# Antibody Fv variants against endoribonuclease YbeY

Target, YbeY from Pseudomonadota: MPAQALEKQKPHNRKNSVFEVTLRIVDKEEMSILNARFRYKQGPTNVLSFPCELPTGIKLKTLPLGDIVICADIVNQEAQVQQKSTDAHWVHMLVHGILHLLGFDHATTHDAEIMESEEIRILTLMGFPNPYH

Starting Fv, with each chain numbered sequentially: VH: QVQLQQSGAELVKPGASVKISCKASGYTYKADYINWVKQRPGKGLEWIGQIFLVNGDTNYNGKFKGKATLTADKSSSTAYMQFSSLTSEDSAVYFCARSFGIFPGGFHYWGQGTTLTVSS VL: DIQMTQTTSSLSASLGDRVSISCRASQDISGYLNWYQQKPDGTVKLLIHYASLLHSGVPSRFSGSGFGTDYSLTITNLEQEDIATYFCQQTYGDSYTFGAGTKLEIK

The two are predicted to dock like this:
Amino acid sequence: MPAQALEKQKPHNRKNSVFEVTLRIVDKEEMSILNARFRYKQGPTNVLSFPCELPTGIKLKTLPLGDIVICADIVNQEAQVQQKSTDAHWVHMLVHGILHLLGFDHATTHDAEIMESEEIRILTLMGFPNPYH
Amino acid sequence: QVQLQQSGAELVKPGASVKISCKASGYTYKADYINWVKQRPGKGLEWIGQIFLVNGDTNYNGKFKGKATLTADKSSSTAYMQFSSLTSEDSAVYFCARSFGIFPGGFHYWGQGTTLTVSS
Amino acid sequence: DIQMTQTTSSLSASLGDRVSISCRASQDISGYLNWYQQKPDGTVKLLIHYASLLHSGVPSRFSGSGFGTDYSLTITNLEQEDIATYFCQQTYGDSYTFGAGTKLEIK
Repeated sequence: MPAQALEKQKPHNRKNSVFEVTLRIVDKEEMSILNARFRYKQGPTNVLSFPCELPTGIKLKTLPLGDIVICADIVNQEAQVQQKSTDAHWVHMLVHGILHLLGFDHATTHDAEIMESEEIRILTLMGFPNPYH
Repeated sequence: QVQLQQSGAELVKPGASVKISCKASGYTYKADYINWVKQRPGKGLEWIGQIFLVNGDTNYNGKFKGKATLTADKSSSTAYMQFSSLTSEDSAVYFCARSFGIFPGGFHYWGQGTTLTVSS
Repeated sequence: DIQMTQTTSSLSASLGDRVSISCRASQDISGYLNWYQQKPDGTVKLLIHYASLLHSGVPSRFSGSGFGTDYSLTITNLEQEDIATYFCQQTYGDSYTFGAGTKLEIK
């Protein structure tokens, strides 16, 4: 199931290129297999991101970022436990996954602050509350 | 710690051309832009334009279109700004600044500036 | 182009004071507003982006507010290191424009 979420909110400073993200929704069993195989961790998780390399020096109309895999059951359960709207939590998980595909990480305090700040900005632009309250 | 290193000061004559470089380090973002900003005393800061490092796409402030040319060499992580037909009005400090993300946002990192002096 | 107006060109204040710097856009910019500090040596750094989001490493005594056309930067407990010129910038339009700057001096 491909997703074109980024192209509808294209940046004001690009002319002929759009980002493309593939979204896959999975159950707990499939997520557990992926998490073990690609992250060496037992059990399911909420979101996994699989970046793809962008070609260099060539103009492309579509810039593929990679794949986001979301376990719907876990995201819905987390929304309930954290007393968040289901929509707000889903959008946060998608934004988080997309930022990972774009090269953001949270390995250092500085990197985490940059990434969280961008998450807050995007969510606020979309009409959702700050998820880090 | 400096993440953008600009080429040194330039002293040139009217009518000449100049090319200023901006070398970026630590690139990890796919939506990564180098912006160029002019600063003259009394005129404040003027955005010249930006270049998307992945594919070289450019956006210019209309005031600088035809005056400035932005290019990049992805293999060396270096952006360039070239001016042609220089006049005394082009004497200024020029900054490069890095921005990133899906939506236009803050310029998170700035170079040290390059002083250009155009004199006869 | 969207014009950004900082009506105060210079400010003088004492250590420990609270100051606010205003910035007005010629049209609604929907929070696409950034604040920068330029030190006397010419170095520039981001303070605030998207009107109110504090950039990493910036002291919490800096804050930003506003939406639409009217924005402000507030600095509390002024310190000697805050001697600088402060610029607002919009990134809503096709050309990104800066205010003329507000120079802060400490008596």

Nothing here was measured; all structures and binding effects are computed predictions.

## 1. Heavy-chain I102L

Heavy-chain I102, in CDR-H3, packed against target L102. With leucine there, predicted binding fell sharply, and the starting Fv remained the working design. The variant could not be placed confidently on the target. Leucine branches farther from the backbone than isoleucine, but no contacts were available to explain so large an effect.

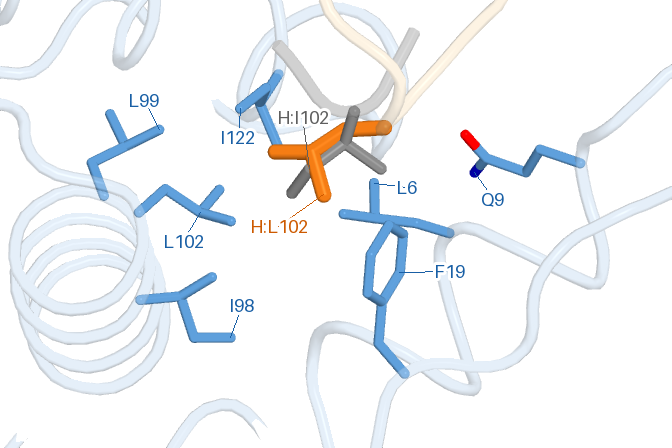
Heavy-chain I102L near target F19, L102 and I122, with the old side chain gray, the new one orange and target residues blue. Here and below, any dashes link polar atoms that lie close in one sampled model; the text counts only contacts that most of the models share.

## 2. Heavy-chain Y27N

Heavy-chain Y27, in CDR-H1, had no consistent contact with the target. Modelled binding improved with asparagine, and this variant became the working design. N27 only grazed target D111. A small polar residue may suit that acidic neighbor, though such faint contact does not account for the gain.

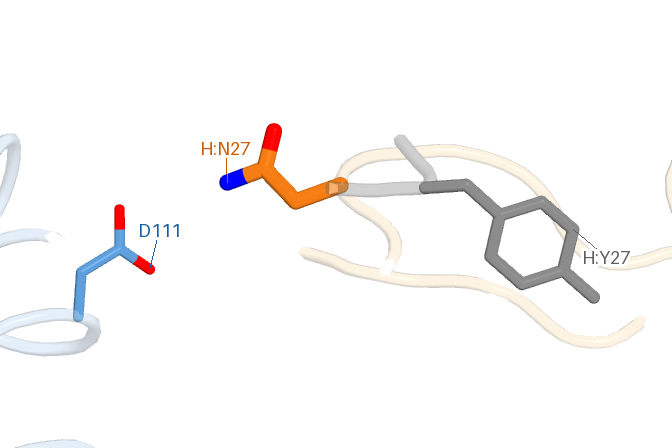
Heavy-chain Y27N beside target D111.

## 3. Heavy-chain G106P

Heavy-chain G106, in CDR-H3, made no lasting target contact. The proline variant's computed affinity appeared far lower than the working design's, and the swap was dropped. No reliable binding pose emerged. Proline restricts the backbone, which may not have suited the loop in the Fv as it then stood.

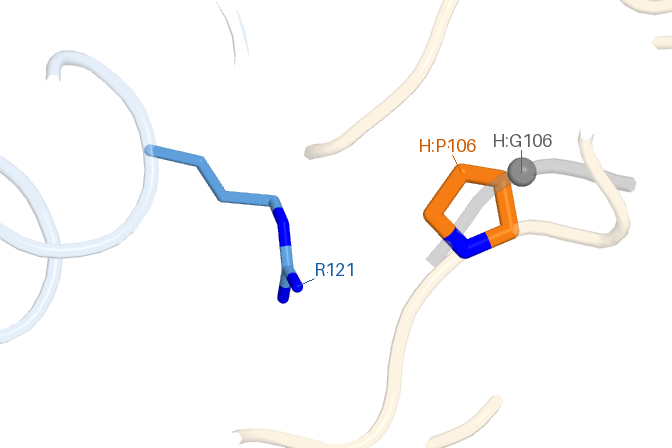
Heavy-chain G106P beside target R121.

## 4. Heavy-chain I102Y

This swap put tyrosine in place of heavy-chain I102, which lay against target L102. So edited, the Fv was expected to bind much less strongly, and isoleucine stayed. Its position on the target was uncertain. A large ring with a hydroxyl may fit poorly against this aliphatic surface, although bulk would not explain the earlier leucine result.

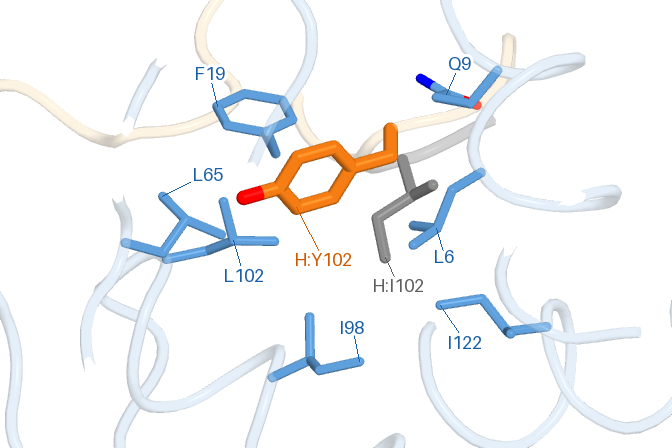
Heavy-chain I102Y, laid onto the earlier design's pose, near target F19, L65, L102 and I122.

## 5. Heavy-chain S99E

Heavy-chain S99, at the base of CDR-H3, had no regular partner on the target. The glutamate variant was predicted to associate more readily and became the working design. E99 formed a salt bridge with target R14. Heavy-chain Y33 and P104 also packed on R14, and heavy-chain H108 on target I114, while heavy-chain N55 lost its hydrogen bond to target S17. The longer, acidic side chain probably helped hold the loop arginine against the Fv.

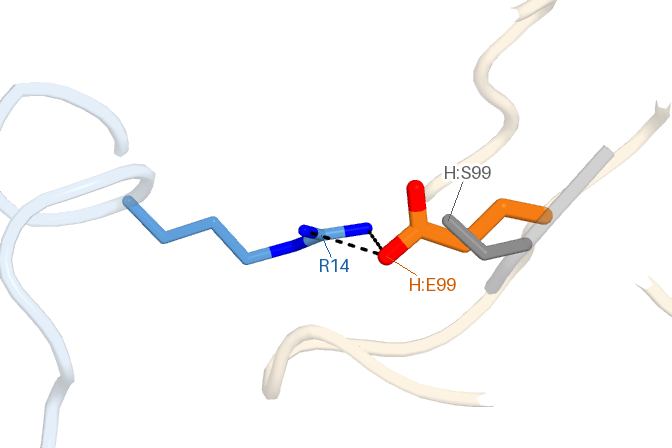
Heavy-chain S99E beside target R14.

## 6. Heavy-chain I102L

Leucine was tried again at heavy-chain I102, which now packed on target F19 and L102. Predicted binding showed no clear shift, and the working design kept isoleucine. Leucine reached the same target residues, as befits a similar hydrophobic side chain. The contrast with variant 1 suggests that Y27N, S99E or both had made the interface more tolerant.

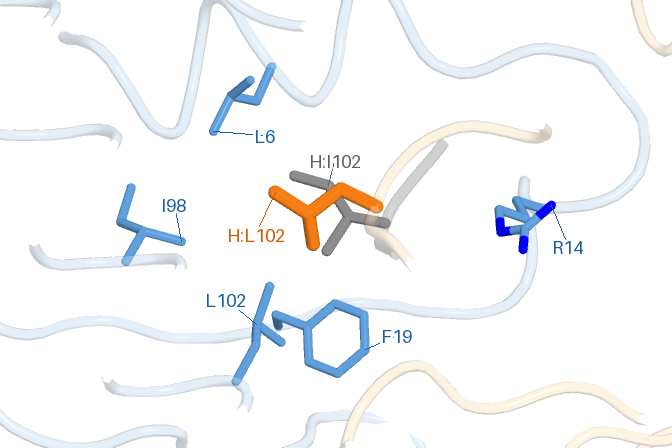
Heavy-chain I102L near target R14, F19, I98 and L102.

## 7. Heavy-chain I102L and F103P

Heavy-chain I102 touched target F19 and L102. Its neighbor F103 packed on target L6, Q9, K10, I122 and L125, and its backbone hydrogen-bonded to target R121. With both swapped, modelled binding deteriorated greatly, and neither was kept.

The leucine packed on target L102 and I122 and made backbone hydrogen bonds to target E118 and R121, while the proline merely brushed target H12 and R14. CDR-H2 gained hydrogen bonds to target N16 and S17, but contacts with target H110, I114 and S117 were lost. Since I102L alone had been neutral in this design, F103P was the likely cause, removing the aromatic ring and constraining the loop.

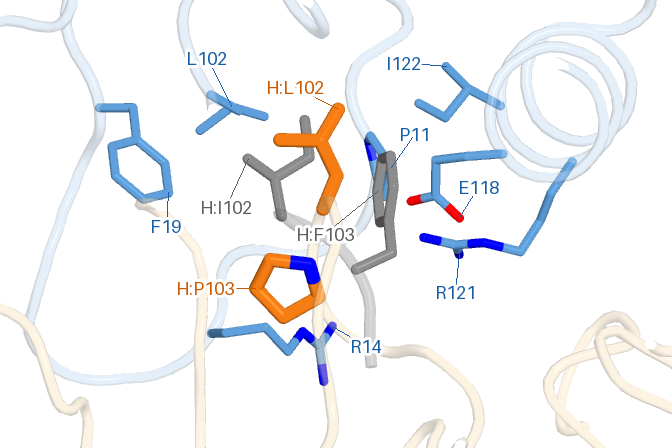
Heavy-chain I102L and F103P near target F19, L102, E118, R121 and I122.

## 8. Light-chain Y50N

Light-chain Y50, in CDR-L2, lay across the target helix at R121, T124 and L125. The asparagine variant's predicted affinity appeared lower, so tyrosine stayed. N50 reached only R121. Some heavy-chain contacts with target H12, R14 and S17 were gained, but the salt bridge from heavy-chain E99 was lost, as was packing by heavy-chain P104 and H108. A short amide probably could not cover the helix as the ring had.

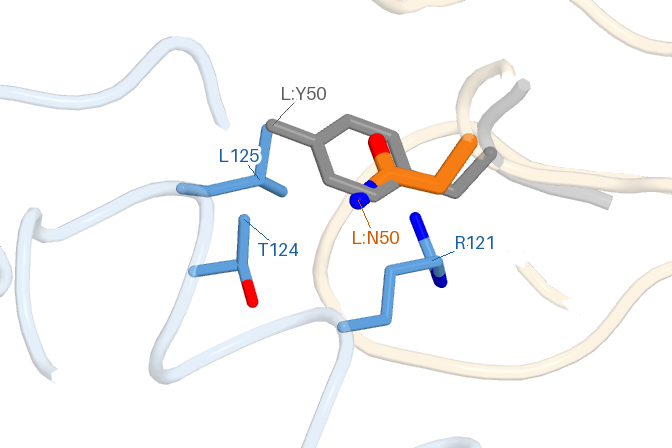
Light-chain Y50N beside target R121, T124 and L125.

## 9. Heavy-chain G106P and light-chain Y32F

Heavy-chain G106 had no persistent target contact, while light-chain Y32, in CDR-L1, packed on target P11 and L125. With both swaps, the Fv was expected to bind more strongly, and it became the working design.

P106 lightly touched target R121, and F32 kept the packing on target L125. The backbone of heavy-chain G105 gained a hydrogen bond to R121, and light-chain H55 packed on target I114. Heavy-chain P104 and H108 lost their packing on target R14 and I114, respectively. Proline may have set the loop against R121, and phenylalanine may suit the nonpolar L125, but neither swap can take the credit alone. G106P had fared badly in variant 3, before S99E and Y32F, so its effect seems to depend on context.

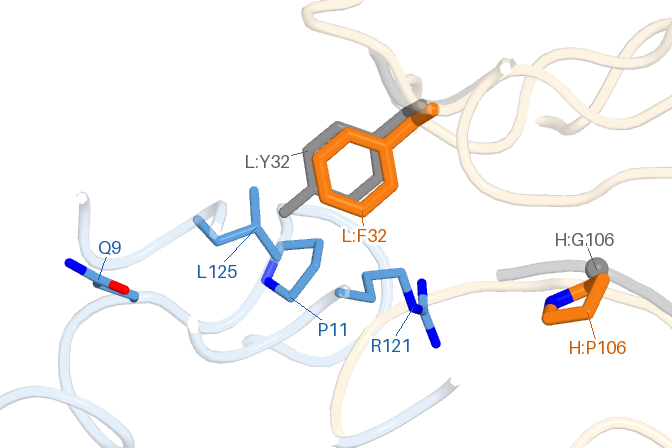
Heavy-chain G106P and light-chain Y32F near target P11, R121 and L125.

## 10. Heavy-chain G105N

Heavy-chain G105 hydrogen-bonded to target R121 through its backbone. The asparagine variant was predicted to associate far less readily and was set aside. N105 hydrogen-bonded to target E118 and R121, but heavy-chain F103 lost its backbone bond to R121, and light-chain S56 stopped packing on target H110. Adding a side chain may have distorted the loop at a cost the new bonds could not repay.

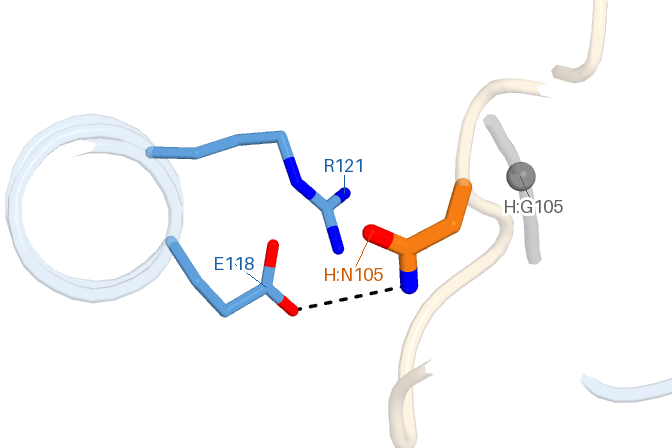
Heavy-chain G105N beside target E118 and R121.

## 11. Heavy-chain F103A

Heavy-chain F103 packed on target I122 and L125, with backbone hydrogen bonds to target R14 and R121. With alanine, predicted binding dropped steeply, and phenylalanine stayed. A103 made only a backbone hydrogen bond to target K15. Heavy-chain Y33 lost its packing on R14, heavy-chain E99 its salt bridge, and heavy-chain F100 its contact with target F104. Together with variant 7, this suggests that the ring anchored CDR-H3 on the hydrophobic face of the helix.

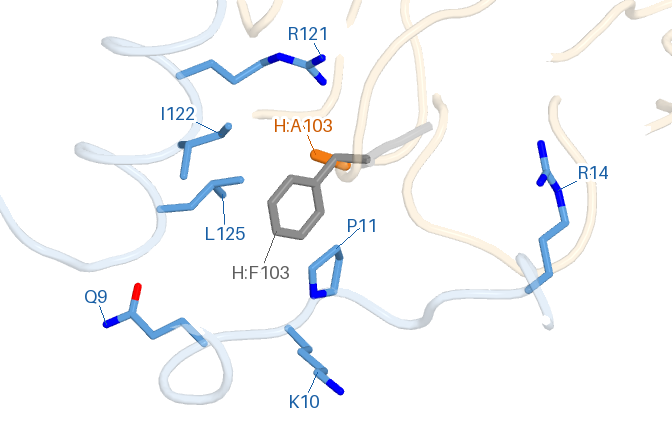
Heavy-chain F103A near target R14, R121, I122 and L125.

## 12. Heavy-chain K30I

Heavy-chain K30, in CDR-H1, packed on target L54, L65 and L102, hydrogen-bonded to the backbone of target C52, and shared a backbone bond with L102. Modelled binding was essentially unchanged with isoleucine, which was not adopted. I30 kept the packing and the bond to L102 but lost the bond to C52. Light-chain S30 and Y92 picked up contacts with target Q9 and K8, respectively. Lysine's hydrocarbon stretch probably mattered more here than its charge.

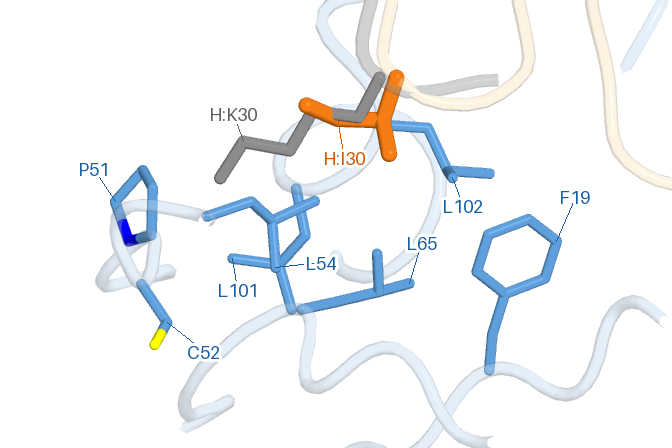
Heavy-chain K30I near target C52, L54, L65 and L102.

## 13. Heavy-chain G56E

Heavy-chain G56, in CDR-H2, made only marginal contact with target K59. The glutamate variant's computed affinity seemed about the same, and glycine stayed. E56 formed no stable target contact, although light-chain Y92 gained packing on target H12. The added charge probably offered little because it did not pair with K59.

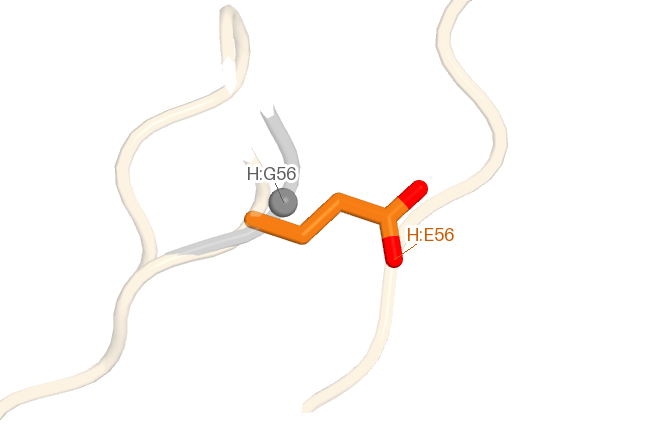
Heavy-chain G56E, with no target residue close enough to draw.

## 14. Light-chain D94T

Light-chain D94, in CDR-L3, just brushed target N13. With threonine, the Fv was expected to bind about as strongly, and the working design stood. T94 packed on target H12. Trading an acid for a small neutral residue apparently mattered little at this edge of the interface.

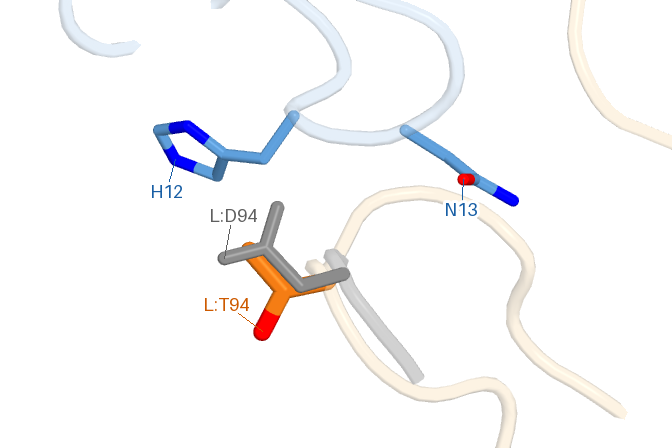
Light-chain D94T beside target H12 and N13.

## 15. Heavy-chain G105Q and light-chain Y92L

Heavy-chain G105 made a backbone hydrogen bond to target R121, and light-chain Y92, in CDR-L3, skimmed target H12. The doubly swapped variant was predicted to associate far less readily, and both swaps were dropped. It had no dependable pose. Variant 10 makes the loss of glycine a plausible cause, but neither swap was tested alone.

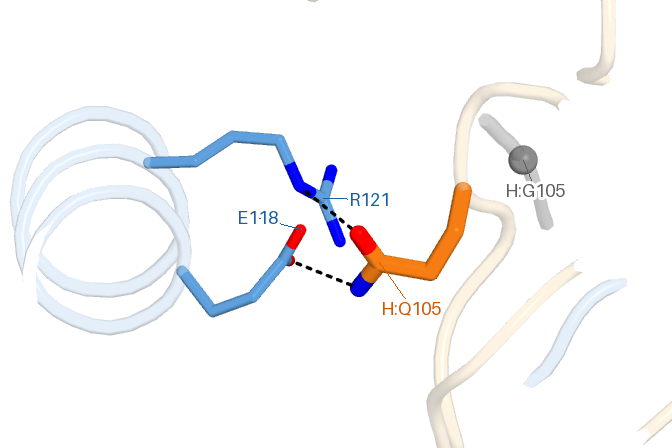
Heavy-chain G105Q beside target E118 and R121.

## The best design

Variant 9 was the best overall, carrying heavy-chain Y27N, S99E and G106P and light-chain Y32F. It was predicted to bind far better than the starting Fv, with a confidently modelled interface.

Final sequence: VH: QVQLQQSGAELVKPGASVKISCKASGNTYKADYINWVKQRPGKGLEWIGQIFLVNGDTNYNGKFKGKATLTADKSSSTAYMQFSSLTSEDSAVYFCAREFGIFPGPFHYWGQGTTLTVSS VL: DIQMTQTTSSLSASLGDRVSISCRASQDISGFLNWYQQKPDGTVKLLIHYASLLHSGVPSRFSGSGFGTDYSLTITNLEQEDIATYFCQQTYGDSYTFGAGTKLEIK

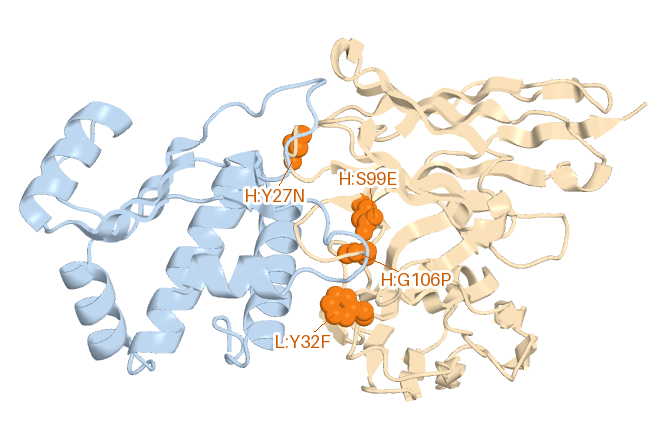
The final complex, with the target pale blue, the Fv pale orange and side chains that differ from the start as orange spheres.

## What the predictions favor against YbeY

The predictions favored aromatic cover for the target helix bearing R121, I122, T124 and L125, supplied by heavy-chain F103 and light-chain Y50 and F32. Target R121 also bonded to the backbone of heavy-chain residues 103 to 105, where glycine was preferred at 105. Target R14 was well served by an acid at heavy-chain 99.

The target's hydrophobic surface around F19, L54, L65 and L102 took aliphatic packing from heavy-chain 30 (lysine or isoleucine) and 102 (isoleucine, or leucine in a later design). Heavy-chain Y29, F52 and F100 added aromatic contacts, and heavy-chain D57 paired with target K59, but these were never varied. Asparagine was favored over tyrosine at heavy-chain 27, while the swaps at heavy-chain 56 and light-chain 94 made little difference.

The predictions argued against removing the rings at heavy-chain 103 or light-chain 50, placing tyrosine at heavy-chain 102, or adding a side chain at heavy-chain 105. Proline at heavy-chain 106 was favored only in a design that also carried heavy-chain E99 and light-chain F32.